This site on replication protein A from Bacilli asks a binder to satisfy two kinds of chemistry at once. Its largely helical surface mixes leucine, isoleucine, methionine and aromatic side chains, which favor burial, with lysines, arginines and acids, which need water or a polar partner. Every effect on binding described here is a computational judgment of a predicted interface, and neither structures nor outcomes are measured.

Target sequence: MNDIREANIEDTKPNQPNHTDHLQKQSDEEALKHLELQEMPEDTKRYMNNFSAKEIQIIKSVILKAKRSFNDLYGEVYMLEDMDDELFTVLKRFKGIMVKKQEKLENMQGYLMRSILSELEEMRSTNMRRKNFENSPLNVFKS

Starting binder, a 75-residue minibinder: MTADELLEQLLDAFDEYVRENGPVPGTPDILTMLFYKFYDDINGPDPDDDEFSFPEVDEIRAAFVARAQERLAAA

In the starting model, the binder's second helix lays I30 and M33 against the target around S69 and L73, while Y36, Y39 and D40 gather at target R114. In the following loop, binder D48 pairs with target K100 and K101, and F54 of the third helix rests against target M108 and Y111. Each round modifies the parent, meaning the best design so far, and is compared with it.

Round 1 makes Y36→K in the second helix, where the tyrosine lies against target G110, M113 and R114 and hydrogen bonds to the G110 backbone. With lysine in place, the binder is predicted to underperform the parent by a wide margin. The model settles on no reliable arrangement for the complex. A positive charge beside R114 is a plausible cause, and the substitution is dropped.

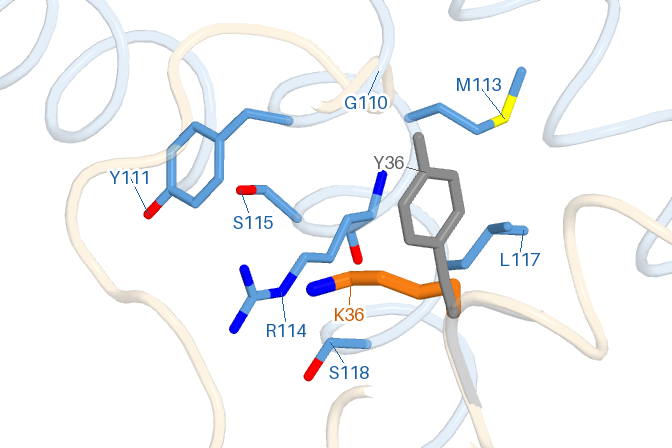
Y36→K overlaid on the parent's pose near target G110, M113 and R114, with the old side chain gray, the new one orange and target residues blue. Here and below, any dashes link polar atoms that lie close in one sampled model; the text counts only contacts that most of the models share.

Round 2 pairs I42→R, at a second-helix position without stable target contact, with P45→V, at a loop proline that grazes target Y111 and R114. If the binder takes on both, its engagement is expected to be impaired. The complex has no dependable placement. Added positive charge or a loosened loop could be responsible, and neither substitution is kept.

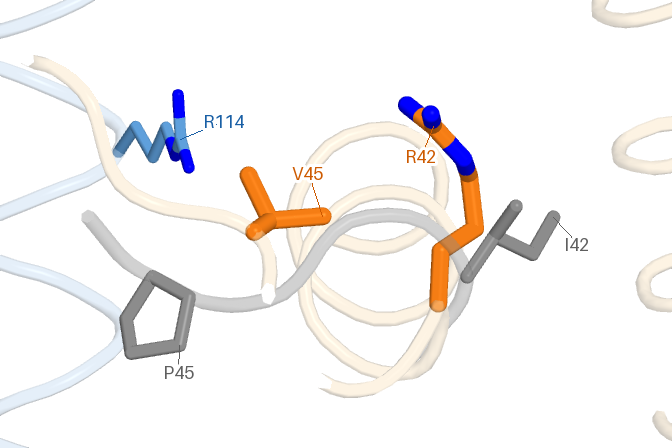
I42→R and P45→V overlaid on the parent's pose, with target R114.

Round 3 makes D58→E in the third helix, where the aspartate only brushes target N107 and G110. The predicted binding outcome, relative to the parent, is a large gain. The glutamate itself just skims G110, and binder Y36 loses its hydrogen bond to that residue's backbone, so the contacts do not explain the result. This design becomes the parent.

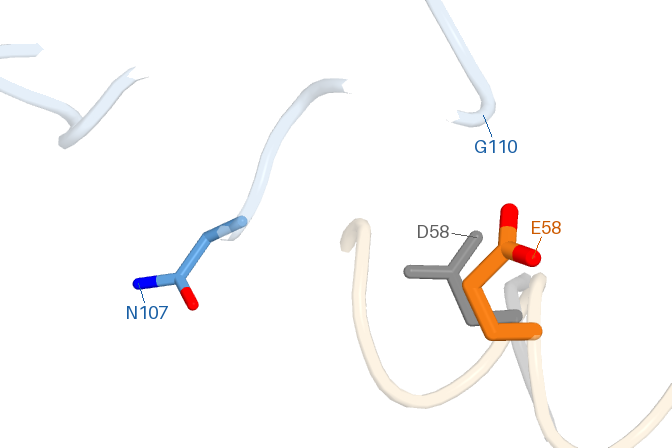
D58→E with target N107 and G110.

Round 4 combines D40→N in the second helix with D50→S in the loop. Both aspartates form salt bridges with target R114. The computed outcome for engagement is an improvement. N40 lies against R114 and hydrogen bonds to it, while S50 has no lasting target contact. A neutral partner may serve this arginine without the cost of stripping water from clustered acids, though neither substitution can be credited alone. Both carry forward.

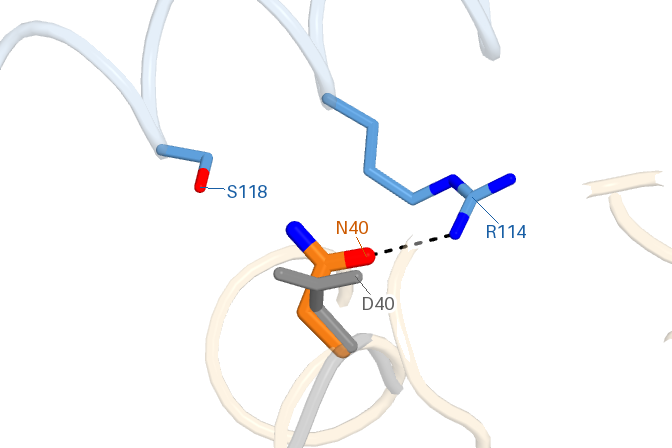
D40→N with target R114 and S118.

Round 5 makes Y36→S, replacing a ring that now spreads across target G110, M113, R114 and L117. With this substitution, the binder is expected to bind much better. Serine touches only R114, but the surrounding interface shifts. Binder M33 reaches target A66, F54 reaches I97, and N40 trades its earlier R114 contacts for a hydrogen bond to that residue's backbone, while binder G44 loses its own bond to R114. Removing the ring probably lets the helix seat more closely. The serine design is the new parent.

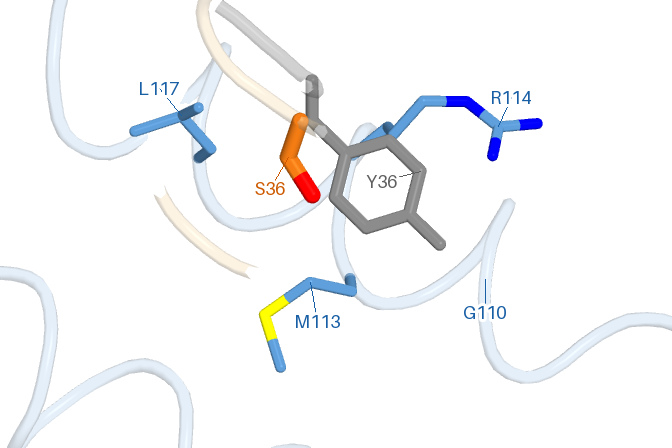
Y36→S with target G110, M113, R114 and L117.

Round 6 joins I30→V and M33→F in the second helix. The isoleucine rests on target S69 and L73, and the methionine on A66, S69, F70, L73 and L117. For target binding, the pair is predicted to be strongly unfavorable. V30 hardly reaches S69, and F33 picks up Y74 but gives up A66. Binder L34 also leaves L73, and E58 loses the hydrogen bond it makes to the G110 backbone in the parent. The hydrophobic fit seems disturbed, and the pair is discarded.

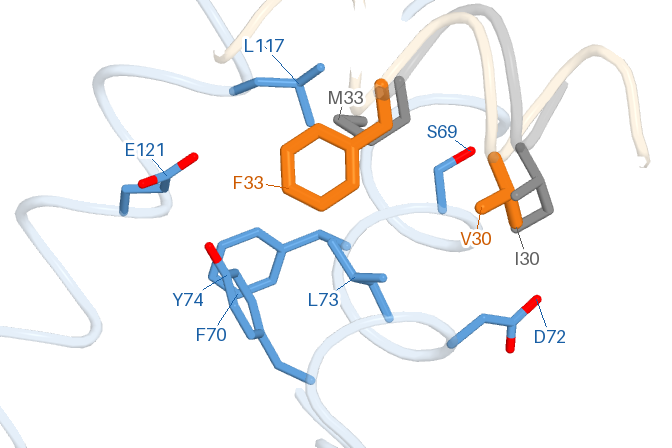
I30→V and M33→F with target S69, F70, L73, Y74 and L117.

Round 7 makes I30→R, again replacing the side chain that covers target S69 and L73. The arginine variant is predicted to bind less well than the parent. R30 forms a salt bridge with target D72, binder D29 forms one with K65, and binder K37 hydrogen bonds to Y74, but M33 loses F70 and L34 loses L73. The new polar contacts apparently fail to repay the lost nonpolar packing, so the parent stands.

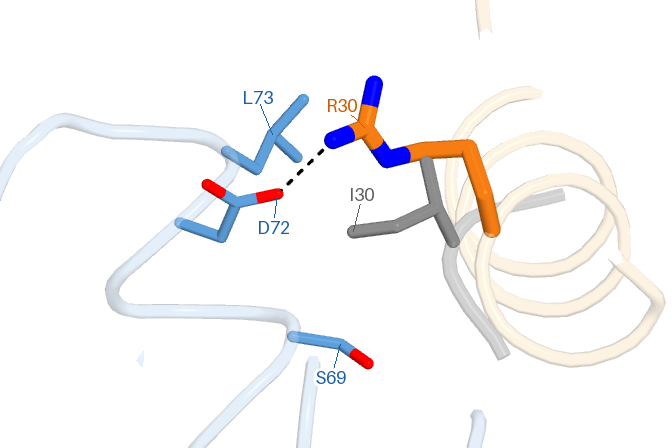
I30→R with target S69, D72 and L73.

Round 8 takes I30→V alone, shortening that same contact with target S69 and L73 by one carbon. If the binder takes on valine here, its engagement is expected to be severely impaired. V30 holds no consistent contact with the target, suggesting that the position needs isoleucine's reach. This substitution could suffice to explain round 6, leaving the effect of M33→F unresolved. I30 stays.

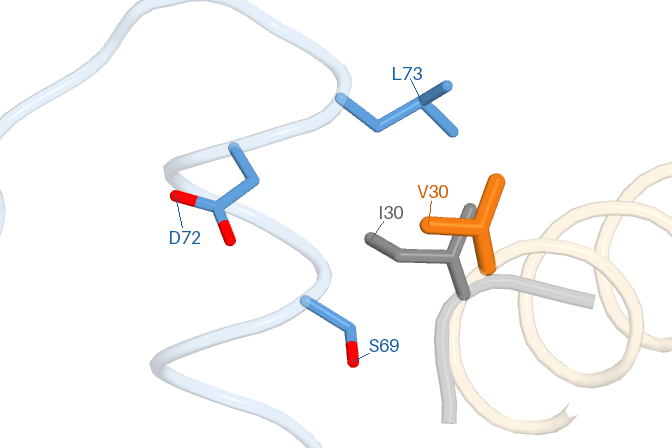
I30→V with target S69, D72 and L73.

Round 9 combines F35→M, at a second-helix residue that grazes target R114, with E58→A, at the glutamate bonded to the G110 backbone. Against the parent, the modelled binding outcome is a large loss, and no trustworthy pose emerges. Alanine cannot make the side-chain hydrogen bond, and the phenylalanine may support the binder's own fold, but these effects cannot be separated. Neither substitution is retained.

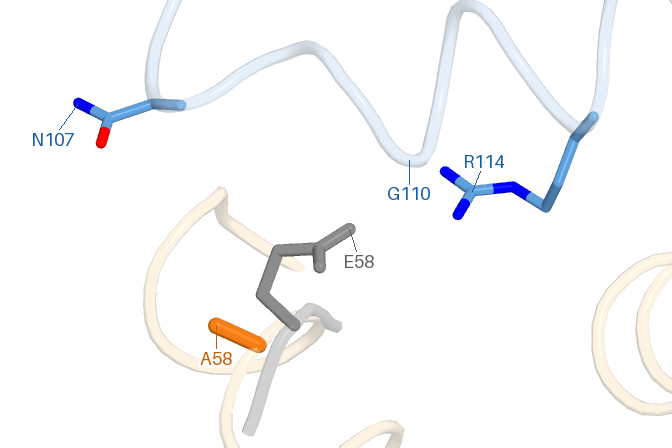
E58→A overlaid on the parent's pose, with target N107, G110 and R114.

Round 10 makes S36→T, adding a methyl group to the serine that sits against target R114. The predicted outcome for engagement is a steep decline, with the binder's placement left uncertain. Threonine keeps the hydroxyl but branches next to the backbone. Taken with tyrosine and lysine, this suggests a tight spot that prefers a very small side chain. S36 remains.

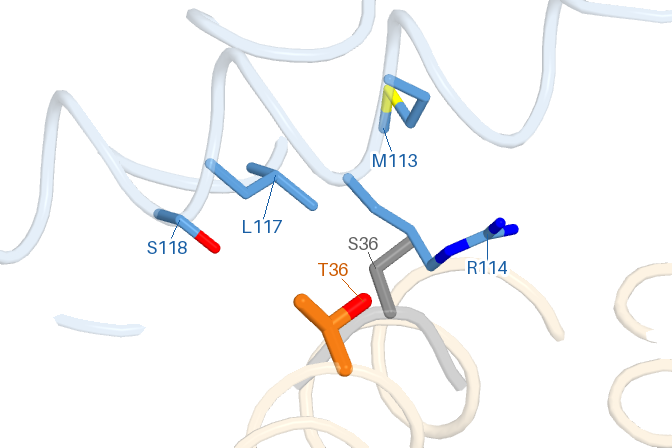
S36→T with target M113, R114, L117 and S118.

Round 11 makes D29→L in the second helix, where the aspartate lies against target K65 and its backbone hydrogen bonds to S69. With leucine, the binder is expected to bind far worse. L29 only skims K65, S69 and M113. Binder M33 slips from A66 and S69 toward Y74, and N40 loses its bond to the R114 backbone. An acid beside the lysine may help hold the helix in register, and D29 is kept.

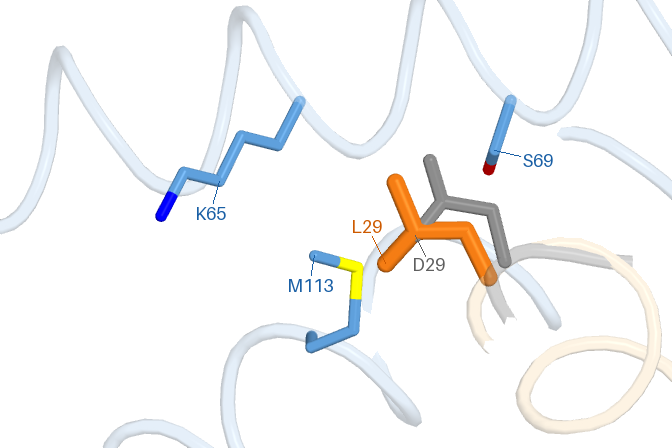
D29→L with target K65, S69 and M113, the parent overlaid on the variant's pose.

Round 12 pairs K37→R in the second helix with D48→N in the loop. Binder K37 forms a salt bridge with target E121, and D48 does so with K100 and K101. The combination is computed to be highly unfavorable for binding. R37 hydrogen bonds to Y74 instead, N48 scarcely meets the lysines, and binder Y39 and N40 lose their hold on R114. Breaking charge pairs in separate parts of the site is the likely cost, though each substitution's share is unknown. The parent is unchanged.

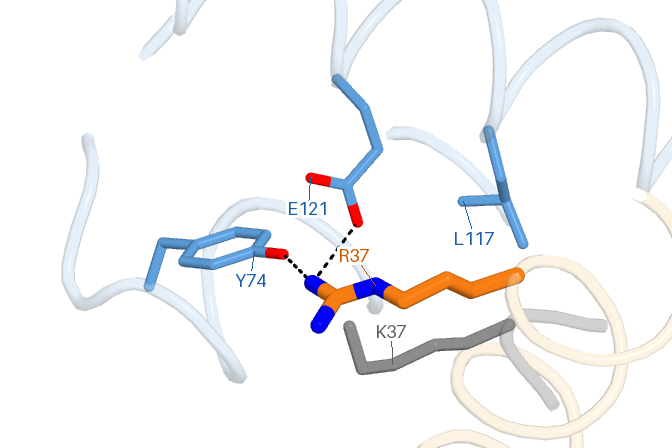
K37→R with target Y74, L117 and E121.

Round 13 makes E58→D, restoring the starting residue where glutamate bonds to the target G110 backbone. With aspartate back, the modelled binder falls far short of the parent. D58 merely brushes N107 and G110, and binder F54 loses I97. The charge is the same, so length probably matters, in agreement with round 3. E58 stays.

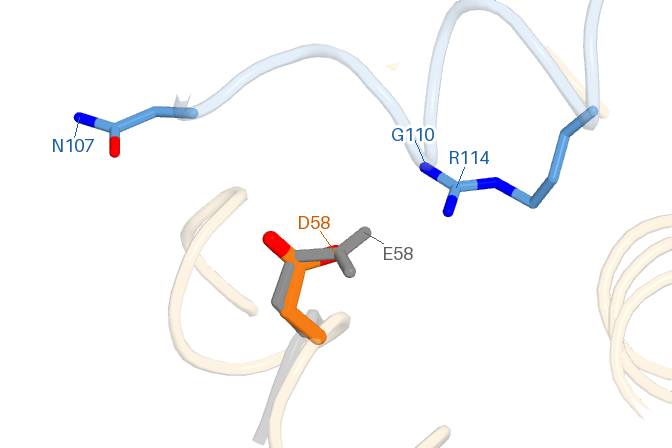
E58→D with target N107, G110 and R114.

Round 14 combines Y17→L, at a first-helix residue that grazes target L73, with L34→G, at a second-helix residue that rests on L73. If the binder takes on both, its engagement is expected to be much weaker. Neither new residue keeps a target contact, binder I30 loses S69, and M33 loses A66 and S69. Glycine removes nonpolar surface and tends to destabilize helices, but Y17→L may also contribute. Both are dropped.

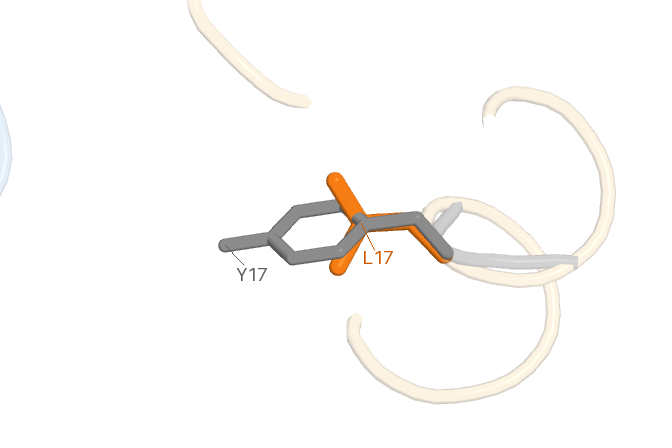
Y17→L, with the parent overlaid on the variant's pose and no target residue near enough to draw.

Round 15 makes M33→W at the methionine nestled among target A66, S69, F70, L73 and L117. Relative to the parent, the predicted outcome is a large loss of binding. Tryptophan keeps those neighbors and adds M113, yet binder L34 comes off L73. A rigid, bulky ring may prop the helix away where flexible methionine fits, so M33 is retained.

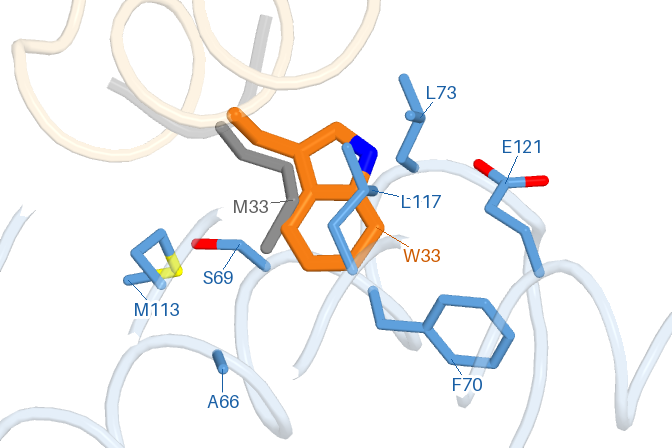
M33→W with target A66, S69, F70, L73, M113 and L117.

Round 16 makes Y39→H in the second helix, where the tyrosine leans on target R114. The computed outcome for engagement is a sharp drop. Histidine still meets R114, while binder F54 loses I97. The contacts explain little, although tyrosine's larger, electron-rich ring is generally the better partner for arginine. Y39 stays.

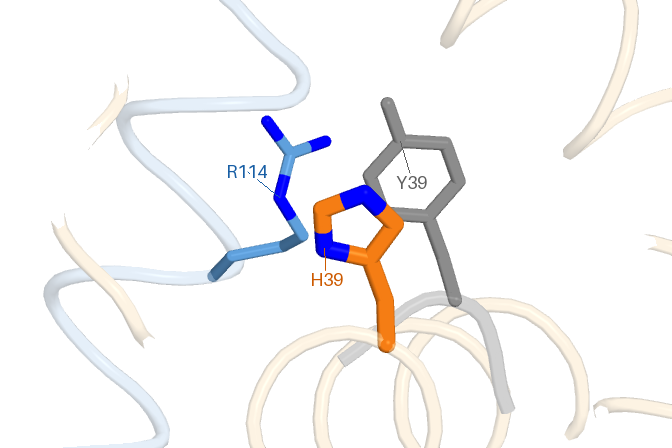
Y39→H with target R114.

Round 17 pairs K37→V, at the lysine bridging to target E121, with V57→E, at a third-helix residue that lightly touches R114. With both, the binder is expected to bind much worse. V37 rests on L117, E57 forms a salt bridge with R114, binder N40 gains contacts with R114, and binder T32 reaches M113. These additions may not offset losing the E121 pairing, or another acid at R114 may itself be costly. The pair is set aside.

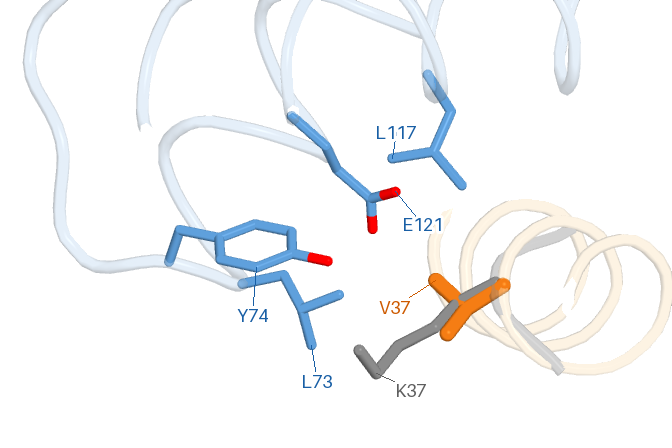
K37→V with target L73, Y74, L117 and E121.

Round 18 makes P47→K in the loop, where the proline tucks against target I97, K101 and Y111. The modelled effect on binding is strongly unfavorable. K47 only grazes Y111. Binder D46 gains a salt bridge with target R93 and D48 meets I97, but the D48–K101, K37–E121 and E58–G110 interactions disappear. Proline probably shapes the loop, while lysine brings positive charge to an already basic patch. P47 is kept.

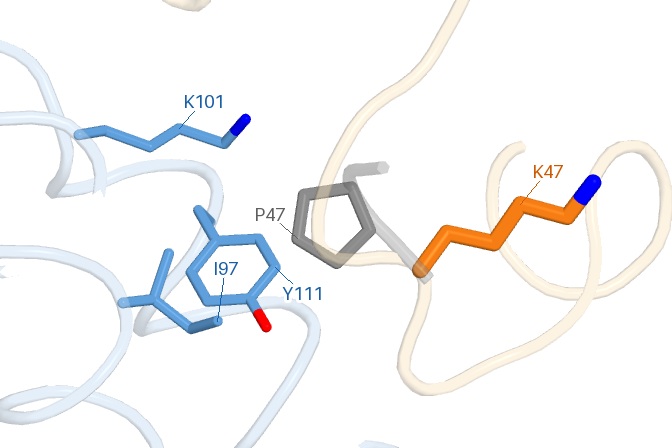
P47→K with target I97, K101 and Y111.

Round 19 makes Y17→D in the first helix, at the tyrosine that just reaches target L73. With aspartate there, the binder is predicted to trail the parent badly. D17 has no stable target contact, and the L34–L73, K37–E121 and N40–R114 interactions are lost. The tyrosine may brace the second helix from within the binder, a role that would also fit round 14. The substitution is not kept.

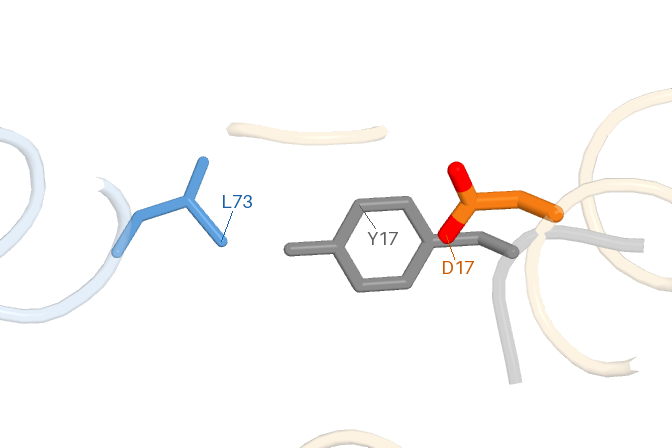
Y17→D with target L73.

The best design overall comes from round 5 and carries Y36→S, D40→N, D50→S and D58→E. It is predicted to bind far better than the starting binder, with a confidently modelled interface.

Final binder: MTADELLEQLLDAFDEYVRENGPVPGTPDILTMLFSKFYNDINGPDPDDSEFSFPEVEEIRAAFVARAQERLAAA

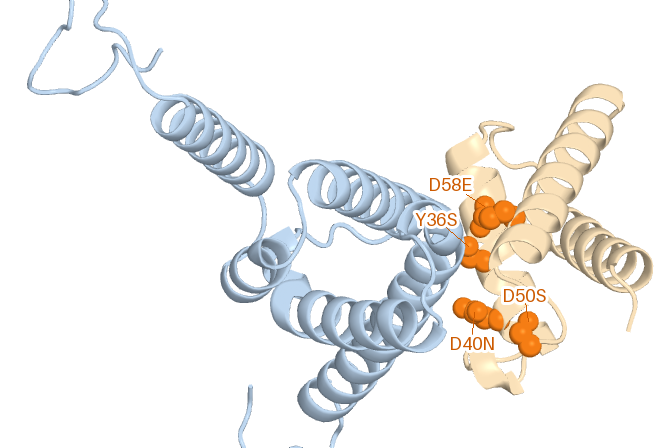
The final complex, with the target pale blue, the binder pale orange and side chains that differ from the start as orange spheres.

The predictions favor a binder whose second helix fits snugly against the target's nonpolar patch around F70, L73 and L117. That patch is served by full-length isoleucine at binder position 30, flexible methionine at 33 and leucine at 34, apparently supported by Y17. Around target R114, the preferred set is a small serine at 36, tyrosine at 39 and neutral asparagine at 40, the last supported only together with serine at 50. Binder P47 and F54 cover target I97 and Y111, and position 58 favors glutamate, long enough to reach the G110 backbone. Complementary charges flank the site, with binder D29 beside K65, K37 at E121 and D48 at K100 and K101, although the latter two are changed only in combinations.

The models argue against a larger or branched residue at 36, a shorter one at 30 or 58, tryptophan at 33, and lysine next to the target's basic residues. They also caution against trading close packing for extra salt bridges, since several variants gain one and are still predicted to bind worse.